Researcher: The target is an Ead/Ea22-like family protein from Enterobacteriaceae, possibly a single domain of it. Where does this 92-residue minibinder sit on it?

Target: MSNIDKRALREAAEKATPGRIGDRIDGSGSIKYQCFGNDGSLVLQTDHKNMEYGFIGENSEADELFFRMCDPATVLALLDELDAKDRRIAELELKLEAAEKRIAELEAREVKLPNPHAHLIWIQAGHAPDDYWDDVAVSHSEKDKCCDGSDRYPVYALWEIKEALSAIGINIAAAGKGEDS

Starting binder: SSAREEPREIVRALREHGAAPVLNREEAEEMLRFLAEEYGWSPERVARYRAAMDRFPDAPSVLRASPDSDSPHVLFVPEEAAAFLREILERR

A model of the two together, with the target as the first chain:
Amino acid sequence: MSNIDKRALREAAEKATPGRIGDRIDGSGSIKYQCFGNDGSLVLQTDHKNMEYGFIGENSEADELFFRMCDPATVLALLDELDAKDRRIAELELKLEAAEKRIAELEAREVKLPNPHAHLIWIQAGHAPDDYWDDVAVSHSEKDKCCDGSDRYPVYALWEIKEALSAIGINIAAAGKGEDS
Amino acid sequence: SSAREEPREIVRALREHGAAPVLNREEAEEMLRFLAEEYGWSPERVARYRAAMDRFPDAPSVLRASPDSDSPHVLFVPEEAAAFLREILERR
Repeated sequence: MSNIDKRALREAAEKATPGRIGDRIDGSGSIKYQCFGNDGSLVLQTDHKNMEYGFIGENSEADELFFRMCDPATVLALLDELDAKDRRIAELELKLEAAEKRIAELEAREVKLPNPHAHLIWIQAGHAPDDYWDDVAVSHSEKDKCCDGSDRYPVYALWEIKEALSAIGINIAAAGKGEDS
Repeated sequence: SSAREEPREIVRALREHGAAPVLNREEAEEMLRFLAEEYGWSPERVARYRAAMDRFPDAPSVLRASPDSDSPHVLFVPEEAAAFLREILERR
């Protein structure tokens, strides 16, 4: 799609005589069509001394209407609306980029857990998933693996997990009766 | 905050760190309610966990969340680990 030369169009509309182009004046004699500016100056005139003048052909009424609707003020108003929309689009693009960056920052937050109390391993596969009797043992070596090959589990009290989430701004409801130590 | 948002954030953090919190009875009951609703556990599965907690009232629960599993699990510990895990629950 080719670009519209909006600058040239704006300059032409700014230099043009201000006014809405009125209905043509049909008259007898040599003058068939006159358009006047707001100040009463003659802007366009056809002369039909030798032939019919004005808008000719099968689409003459539509051509005249389009010509009359595209007066300088209308064109300038449309160009102003385009400029305003372009500025709004640019503003919204900046807001979207900032929001996307904020989301990425929140998603990248690291929960910082304290030193674990211990590590557990899965030492015997129970009847999963319907069984609650899966066996765990306290791990004493970093080389220990669960029976399924997975890494051992660092162990915490639940309140320690909640404190770590709270420290990064994730809102956690207080325990029932408030906490005293 | 909403009642479901907090347990989801806890499970998310557990998955990211591979951590296994030790739960007392009240915490285990709350977590079971959330897990059953969130992951569609059958009433029979929930009843088995509750029956185990009733049968072994001194044994703590351990919540396991793995990146590879469809849902977290509440694990029951053998006796040889239970005393150590109860100490963790008693710490402040």

Modeller: All structures and outcomes here are computed predictions, not measurements. The binder's first strand pairs with the target's backbone at P154 and Y156. Its helices cover nonpolar patches around target L158 and A118, while its third strand and the following loop meet W122, Y132 and W133. Every residue numbered above 100 is the target's.

Researcher: Binder L85, in the fourth helix, rests on target L120. Evaluate L85M: better binder, worse binder, or equivalent?

Modeller: Predicted to be equivalent. Methionine also reaches L120, so either nonpolar side chain seems to serve. The starting design remains the current lead.

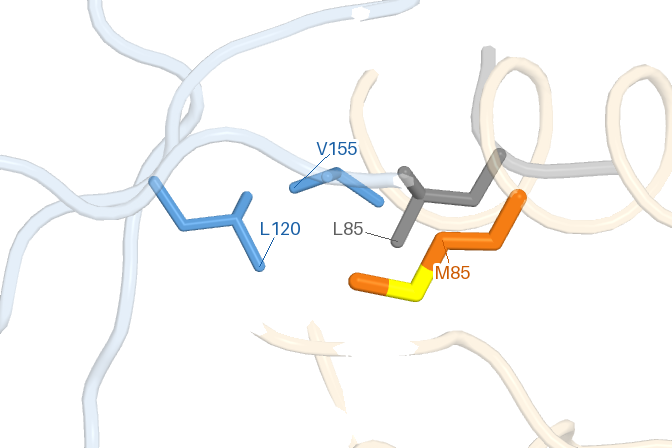
L85M near target L120 and V155, with the old side chain gray, the new one orange and target residues blue. Here and below, any dashes link polar atoms that lie close in one sampled model; the text counts only contacts that most of the models share.

Researcher: Loop residues P78 and R92 only graze target V136 and W159, respectively. Does the binder bind better with P78G+R92L?

Modeller: No, it is modelled as about the same. L92 lies against H117, A157 and W159, but binder I88 loses A157 and L75 loses W122, perhaps cancelling any gain.

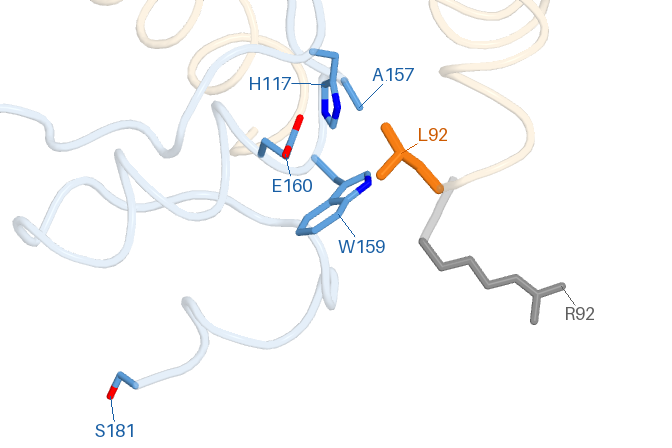
R92L beside target H117, A157 and W159.

Researcher: A13, in the first helix, scarcely reaches target V111 and L165. Might A13V be expected to bind more poorly?

Modeller: No; it is expected to bind better. Valine contacts V111, L113, I161 and L165, probably filling a hydrophobic hollow that alanine leaves partly empty. A13V joins the current lead.

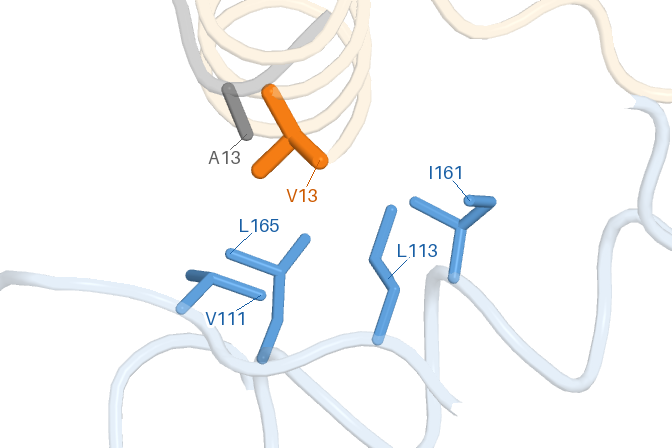
A13V among target V111, L113, I161 and L165.

Researcher: I88, in the fourth helix, sits against target H117 and A157. Is I88E better, worse or equivalent?

Modeller: Far worse, by prediction. No reliable pose emerges, so its contacts are unknown. A plausible cause is the cost of stripping water from a charge placed where a nonpolar side chain fits.

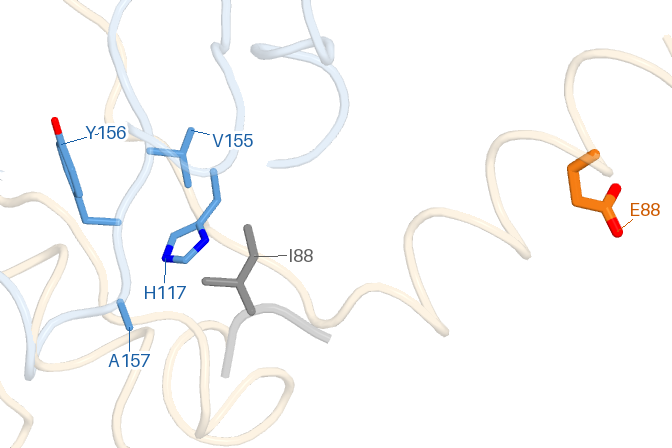
I88E laid onto the earlier design's pose, near target H117 and A157.

Researcher: Third-strand L75 touches target W122 and V136, and loop residue F76 touches Y132 and W133. Does L75F+F76Y improve binding?

Modeller: No, predicted binding is about the same. F75 meets W122 and D134, while Y76 keeps only W133. The added bulk appears to rearrange the packing without improving it.

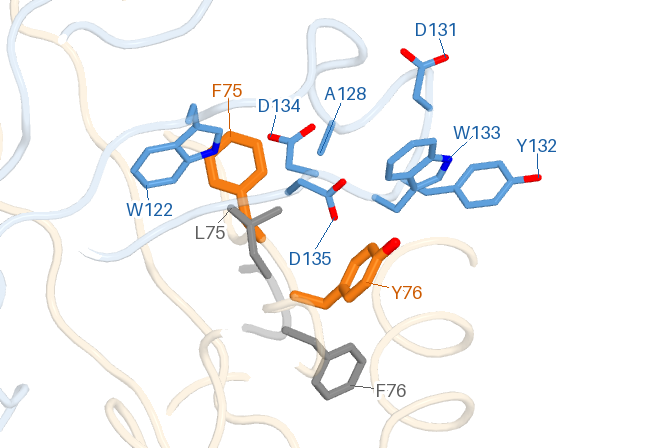
L75F+F76Y near target W122, Y132, W133 and D134.

Researcher: P21, in the first strand, leans on target L158. Might P21F bind more poorly?

Modeller: No; better binding is predicted. The pose shifts, and phenylalanine spans Y156, L158 and I161. A larger nonpolar side chain probably suits this patch, and replacing proline may also relax the strand. The current lead now carries A13V+P21F.

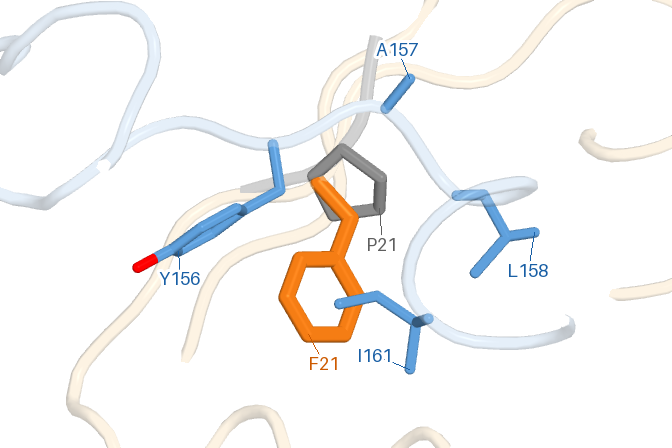
P21F beside target Y156, L158 and I161.

Researcher: F21 covers that patch, while loop residue G18 skims target R152, Y153 and P154. How does G18M+F21R compare?

Modeller: It is a worse binder in the prediction. M18 reaches Y153, but R21 loses Y156, the pose moves, and binder V22 loses its backbone hydrogen bond to L158. Charge on the nonpolar patch is a likely cause, though this trial cannot separate the substitutions.

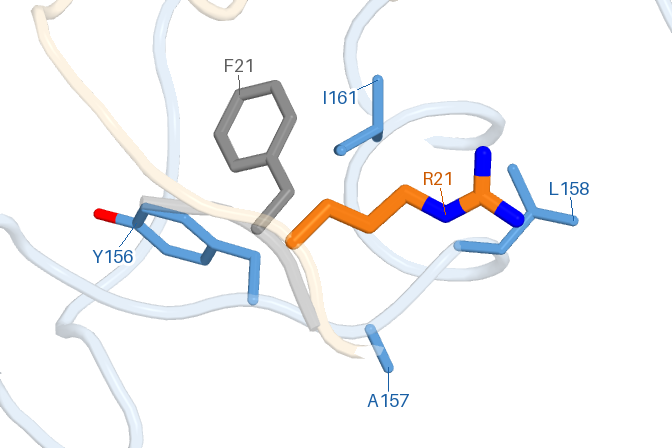
F21R beside target Y156, L158 and I161.

Researcher: First-helix R4 has no lasting target contact. First-strand A20 touches Y153 and pairs with the backbone of P154 and Y156. Does R4L+A20L bind better?

Modeller: No, about the same is expected. L4 remains unengaged, while L20 adds W122 and preserves the pairing. Position 20 may matter chiefly through its backbone.

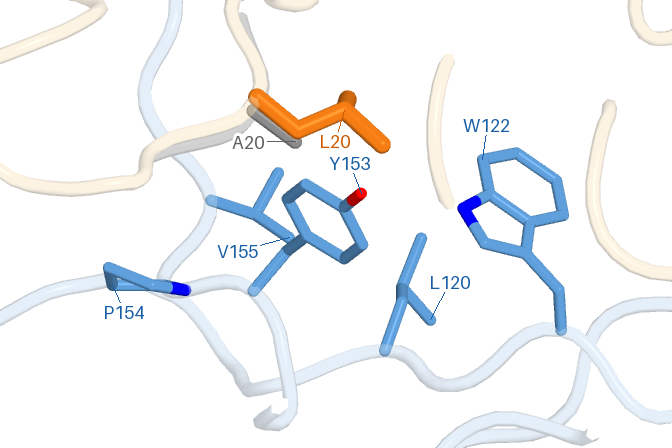
A20L near target W122, Y153 and P154.

Researcher: First-helix R12 hydrogen-bonds to the backbone of target R109, despite their like charges, and I88 contacts H117 and A157. Might R12E+I88Q bind more poorly?

Modeller: Yes, far poorer binding is expected. In a shifted pose, E12 finds no stable partner, Q88 loses A157, and binder R91 loses its hydrogen bond to H117. Together with I88E, this suggests that position 88 needs a nonpolar side chain, although R12E may share the blame.

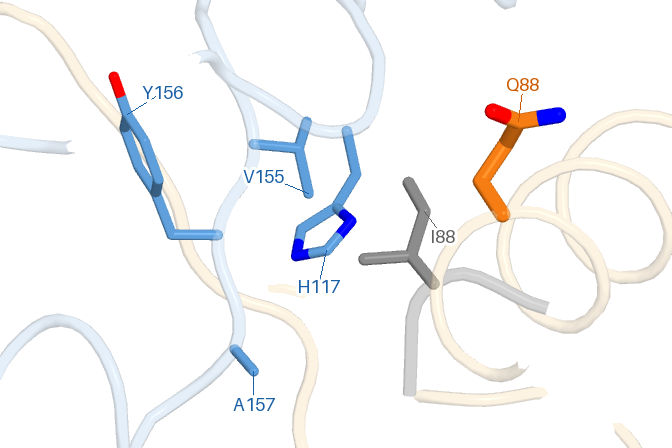
I88Q near target H117 and A157.

Researcher: In the loops, A65 makes a backbone hydrogen bond to target Y153, while F76 pairs with the backbone of Y132 and touches Y132 and W133. Evaluate A65G+F76R.

Modeller: Equivalent, as modelled. G65 hardly reaches Y153. R76 keeps W133, pairs with the backbone of D134 and forms a salt bridge with D135. This acidic loop seems to accept polar contacts in exchange for aromatic packing.

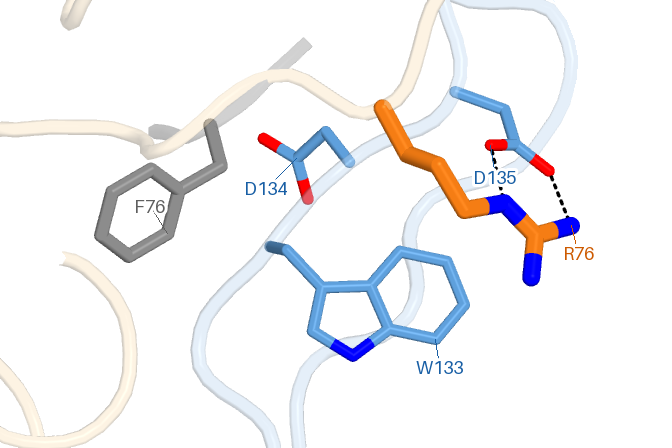
F76R near target W133, D134 and D135, with the old binder laid onto the new pose.

Researcher: A81, in the fourth helix, just brushes target V136. Does A81R bind better?

Modeller: No, the prediction is about the same. Arginine lies along V136, hydrogen-bonds to its backbone and forms a salt bridge with D135. Desolvating and ordering the long side chain may offset those gains.

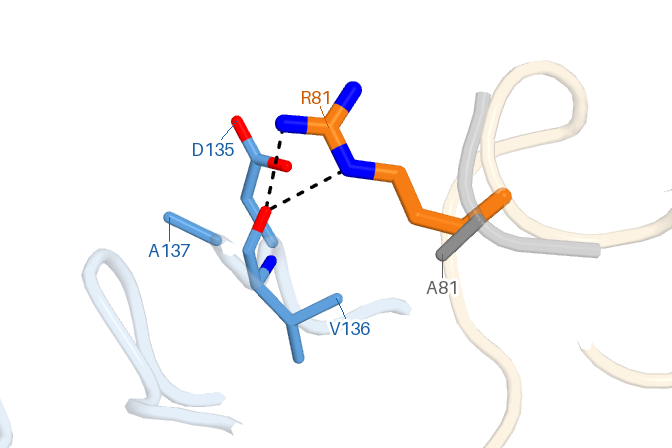
A81R beside target D135, V136 and A137.

Researcher: Loop residue V77 rests on target V136. Might V77A weaken binding?

Modeller: No; predicted binding is similar. Alanine makes no persistent target contact, suggesting that the valine contributes little here.

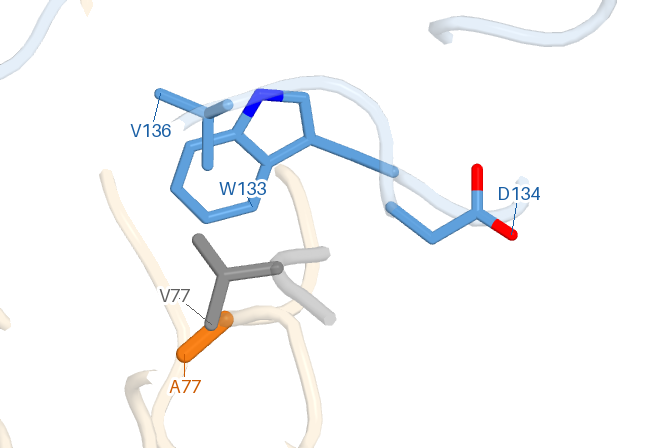
V77A near target W133, D134 and V136.

Researcher: Loop residue G18 only skims target R152, Y153 and P154. Is G18R better, worse or equivalent?

Modeller: Computed to be equivalent. Arginine hydrogen-bonds to S150 and the backbone of D151 and R152, and touches Y153. Elsewhere, bonds to target Y132 and D134 disappear, possibly balancing the additions.

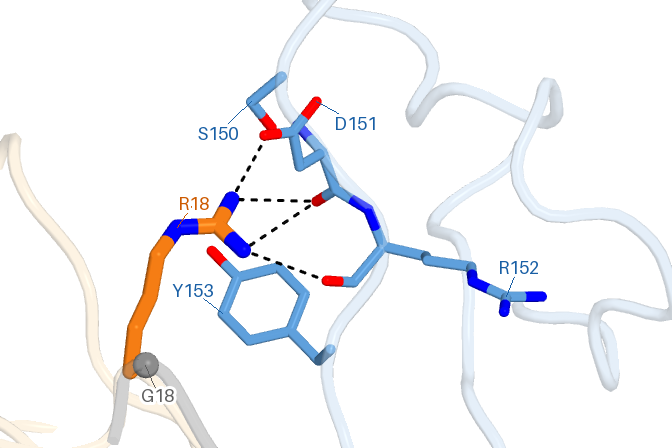
G18R beside target S150, D151, R152 and Y153.

Researcher: First-strand F21 contacts target Y156, L158 and I161. Does the binder do better with F21M?

Modeller: No, it is predicted to bind about as well. Methionine keeps only L158, while binder I10 gains I161 and V13 gains L165. A sizeable nonpolar side chain seems sufficient, even without a ring. The current lead keeps F21.

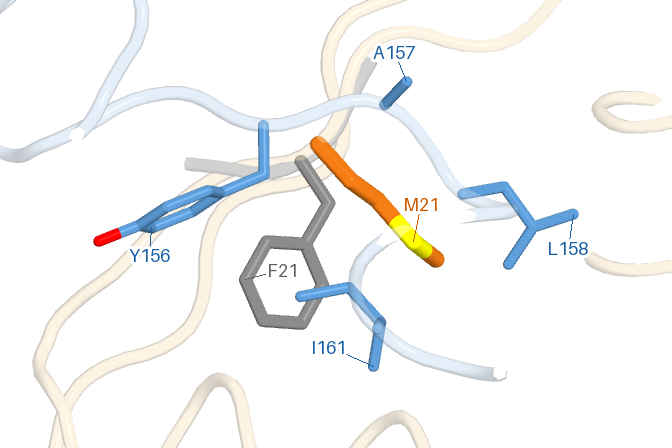
F21M beside target Y156, L158 and I161.

Researcher: Second-strand R64 lies against target W122 and Y153, hydrogen-bonds to Y153 and forms a salt bridge with D134. Might R64K bind more poorly?

Modeller: No; similar binding is expected. Lysine retains only the packing against Y153. The contacts do not explain why these losses cost so little.

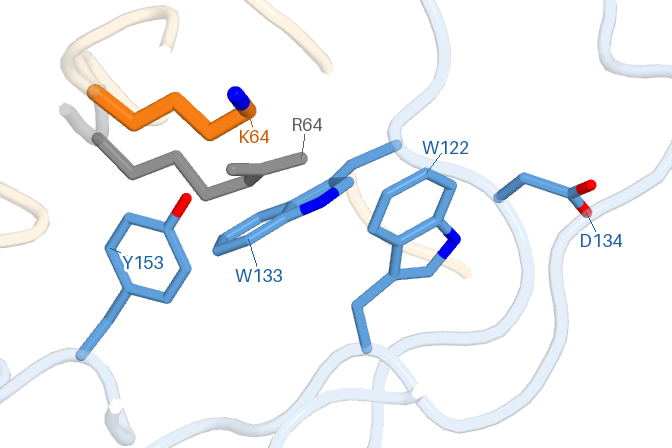
R64K near target W122, D134 and Y153.

Researcher: Second-helix E30 forms a salt bridge with target K162, and fourth-helix A81 grazes V136. Evaluate E30Q+A81V.

Modeller: A better binder, by prediction. V81 settles against V136, while Q30 hardly reaches K162. Binder R45 also gains a salt bridge with D130. Compact nonpolar packing at position 81 may help, but neither substitution is tested alone. Both enter the current lead.

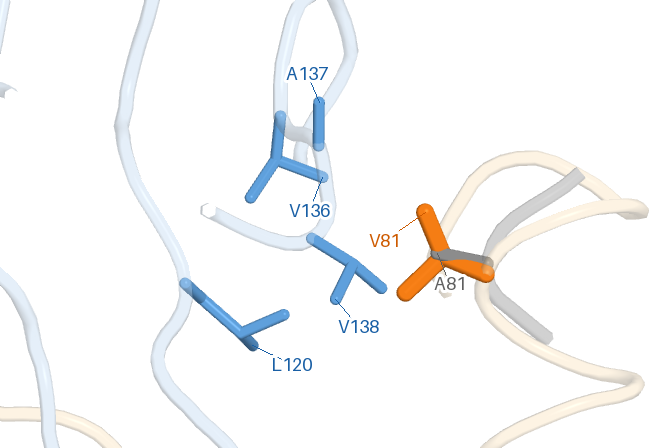
A81V near target L120, V136 and V138.

Researcher: First-strand L23 and second-helix E27 both touch target L158. Does L23H+E27F bind better?

Modeller: No, it is predicted to be far worse. F27 still meets L158, but H23 disengages, the pose shifts, and binder I10 loses L158 and K162. Disrupted hydrophobic packing around L158 is a plausible reason, and either substitution could be responsible.

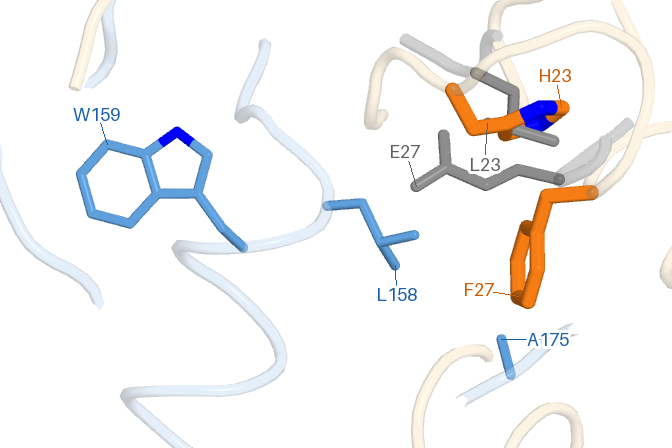
L23H+E27F near target L158 and W159.

Researcher: R45, in the third helix, lies against target D130 and forms a salt bridge with it. Might R45A bind more poorly?

Modeller: No; modelled binding is similar. Alanine touches P129 instead, so the salt bridge appears dispensable. The current lead is unchanged.

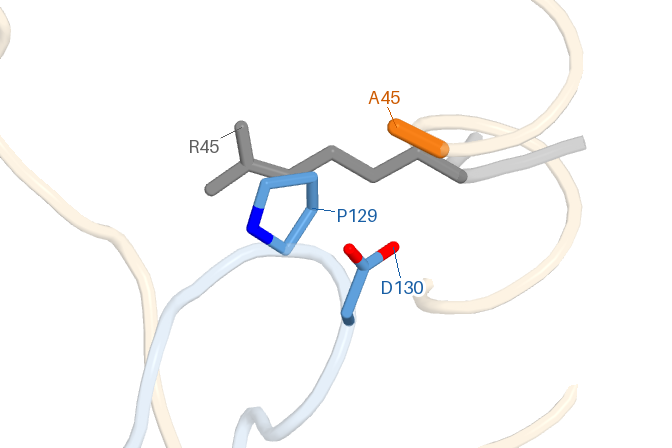
R45A beside target P129 and D130.

Researcher: Which design is best overall?

Modeller: The one carrying A13V+P21F+E30Q+A81V. It is predicted to bind far better than the start, with a confidently modelled interface.

Final binder: SSAREEPREIVRVLREHGAAFVLNREEAEQMLRFLAEEYGWSPERVARYRAAMDRFPDAPSVLRASPDSDSPHVLFVPEEVAAFLREILERR

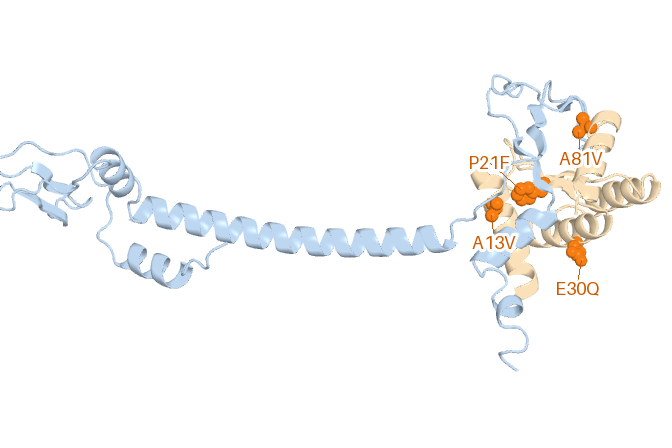
The whole final complex, with the target pale blue, the binder pale orange and side chains that differ from the start as orange spheres.

Researcher: What does this target want from a binder?

Modeller: The predictions favor a paired strand flanked by nonpolar side chains. Binder A20 and V22 hydrogen-bond to the target's backbone at P154, Y156 and L158. Beside them, valine is preferred to alanine at position 13, facing V111 and I161, and position 21 suits a large hydrophobic residue, phenylalanine or methionine. In the fourth helix, the predictions favor nonpolar I88 against H117 and A157. They also favor V81 against V136, with the caveat that it is seen only alongside Q30.

They argue against glutamate at position 88. On the less direct evidence of paired substitutions, they also discourage glutamine there, arginine at 21, and disturbing L23 and E27 around target L158. Positions 45, 64 and 75 to 78 tolerate the substitutions tried, and extra hydrogen bonds or salt bridges from arginine at 18, 76 or 81 bring no clear predicted gain.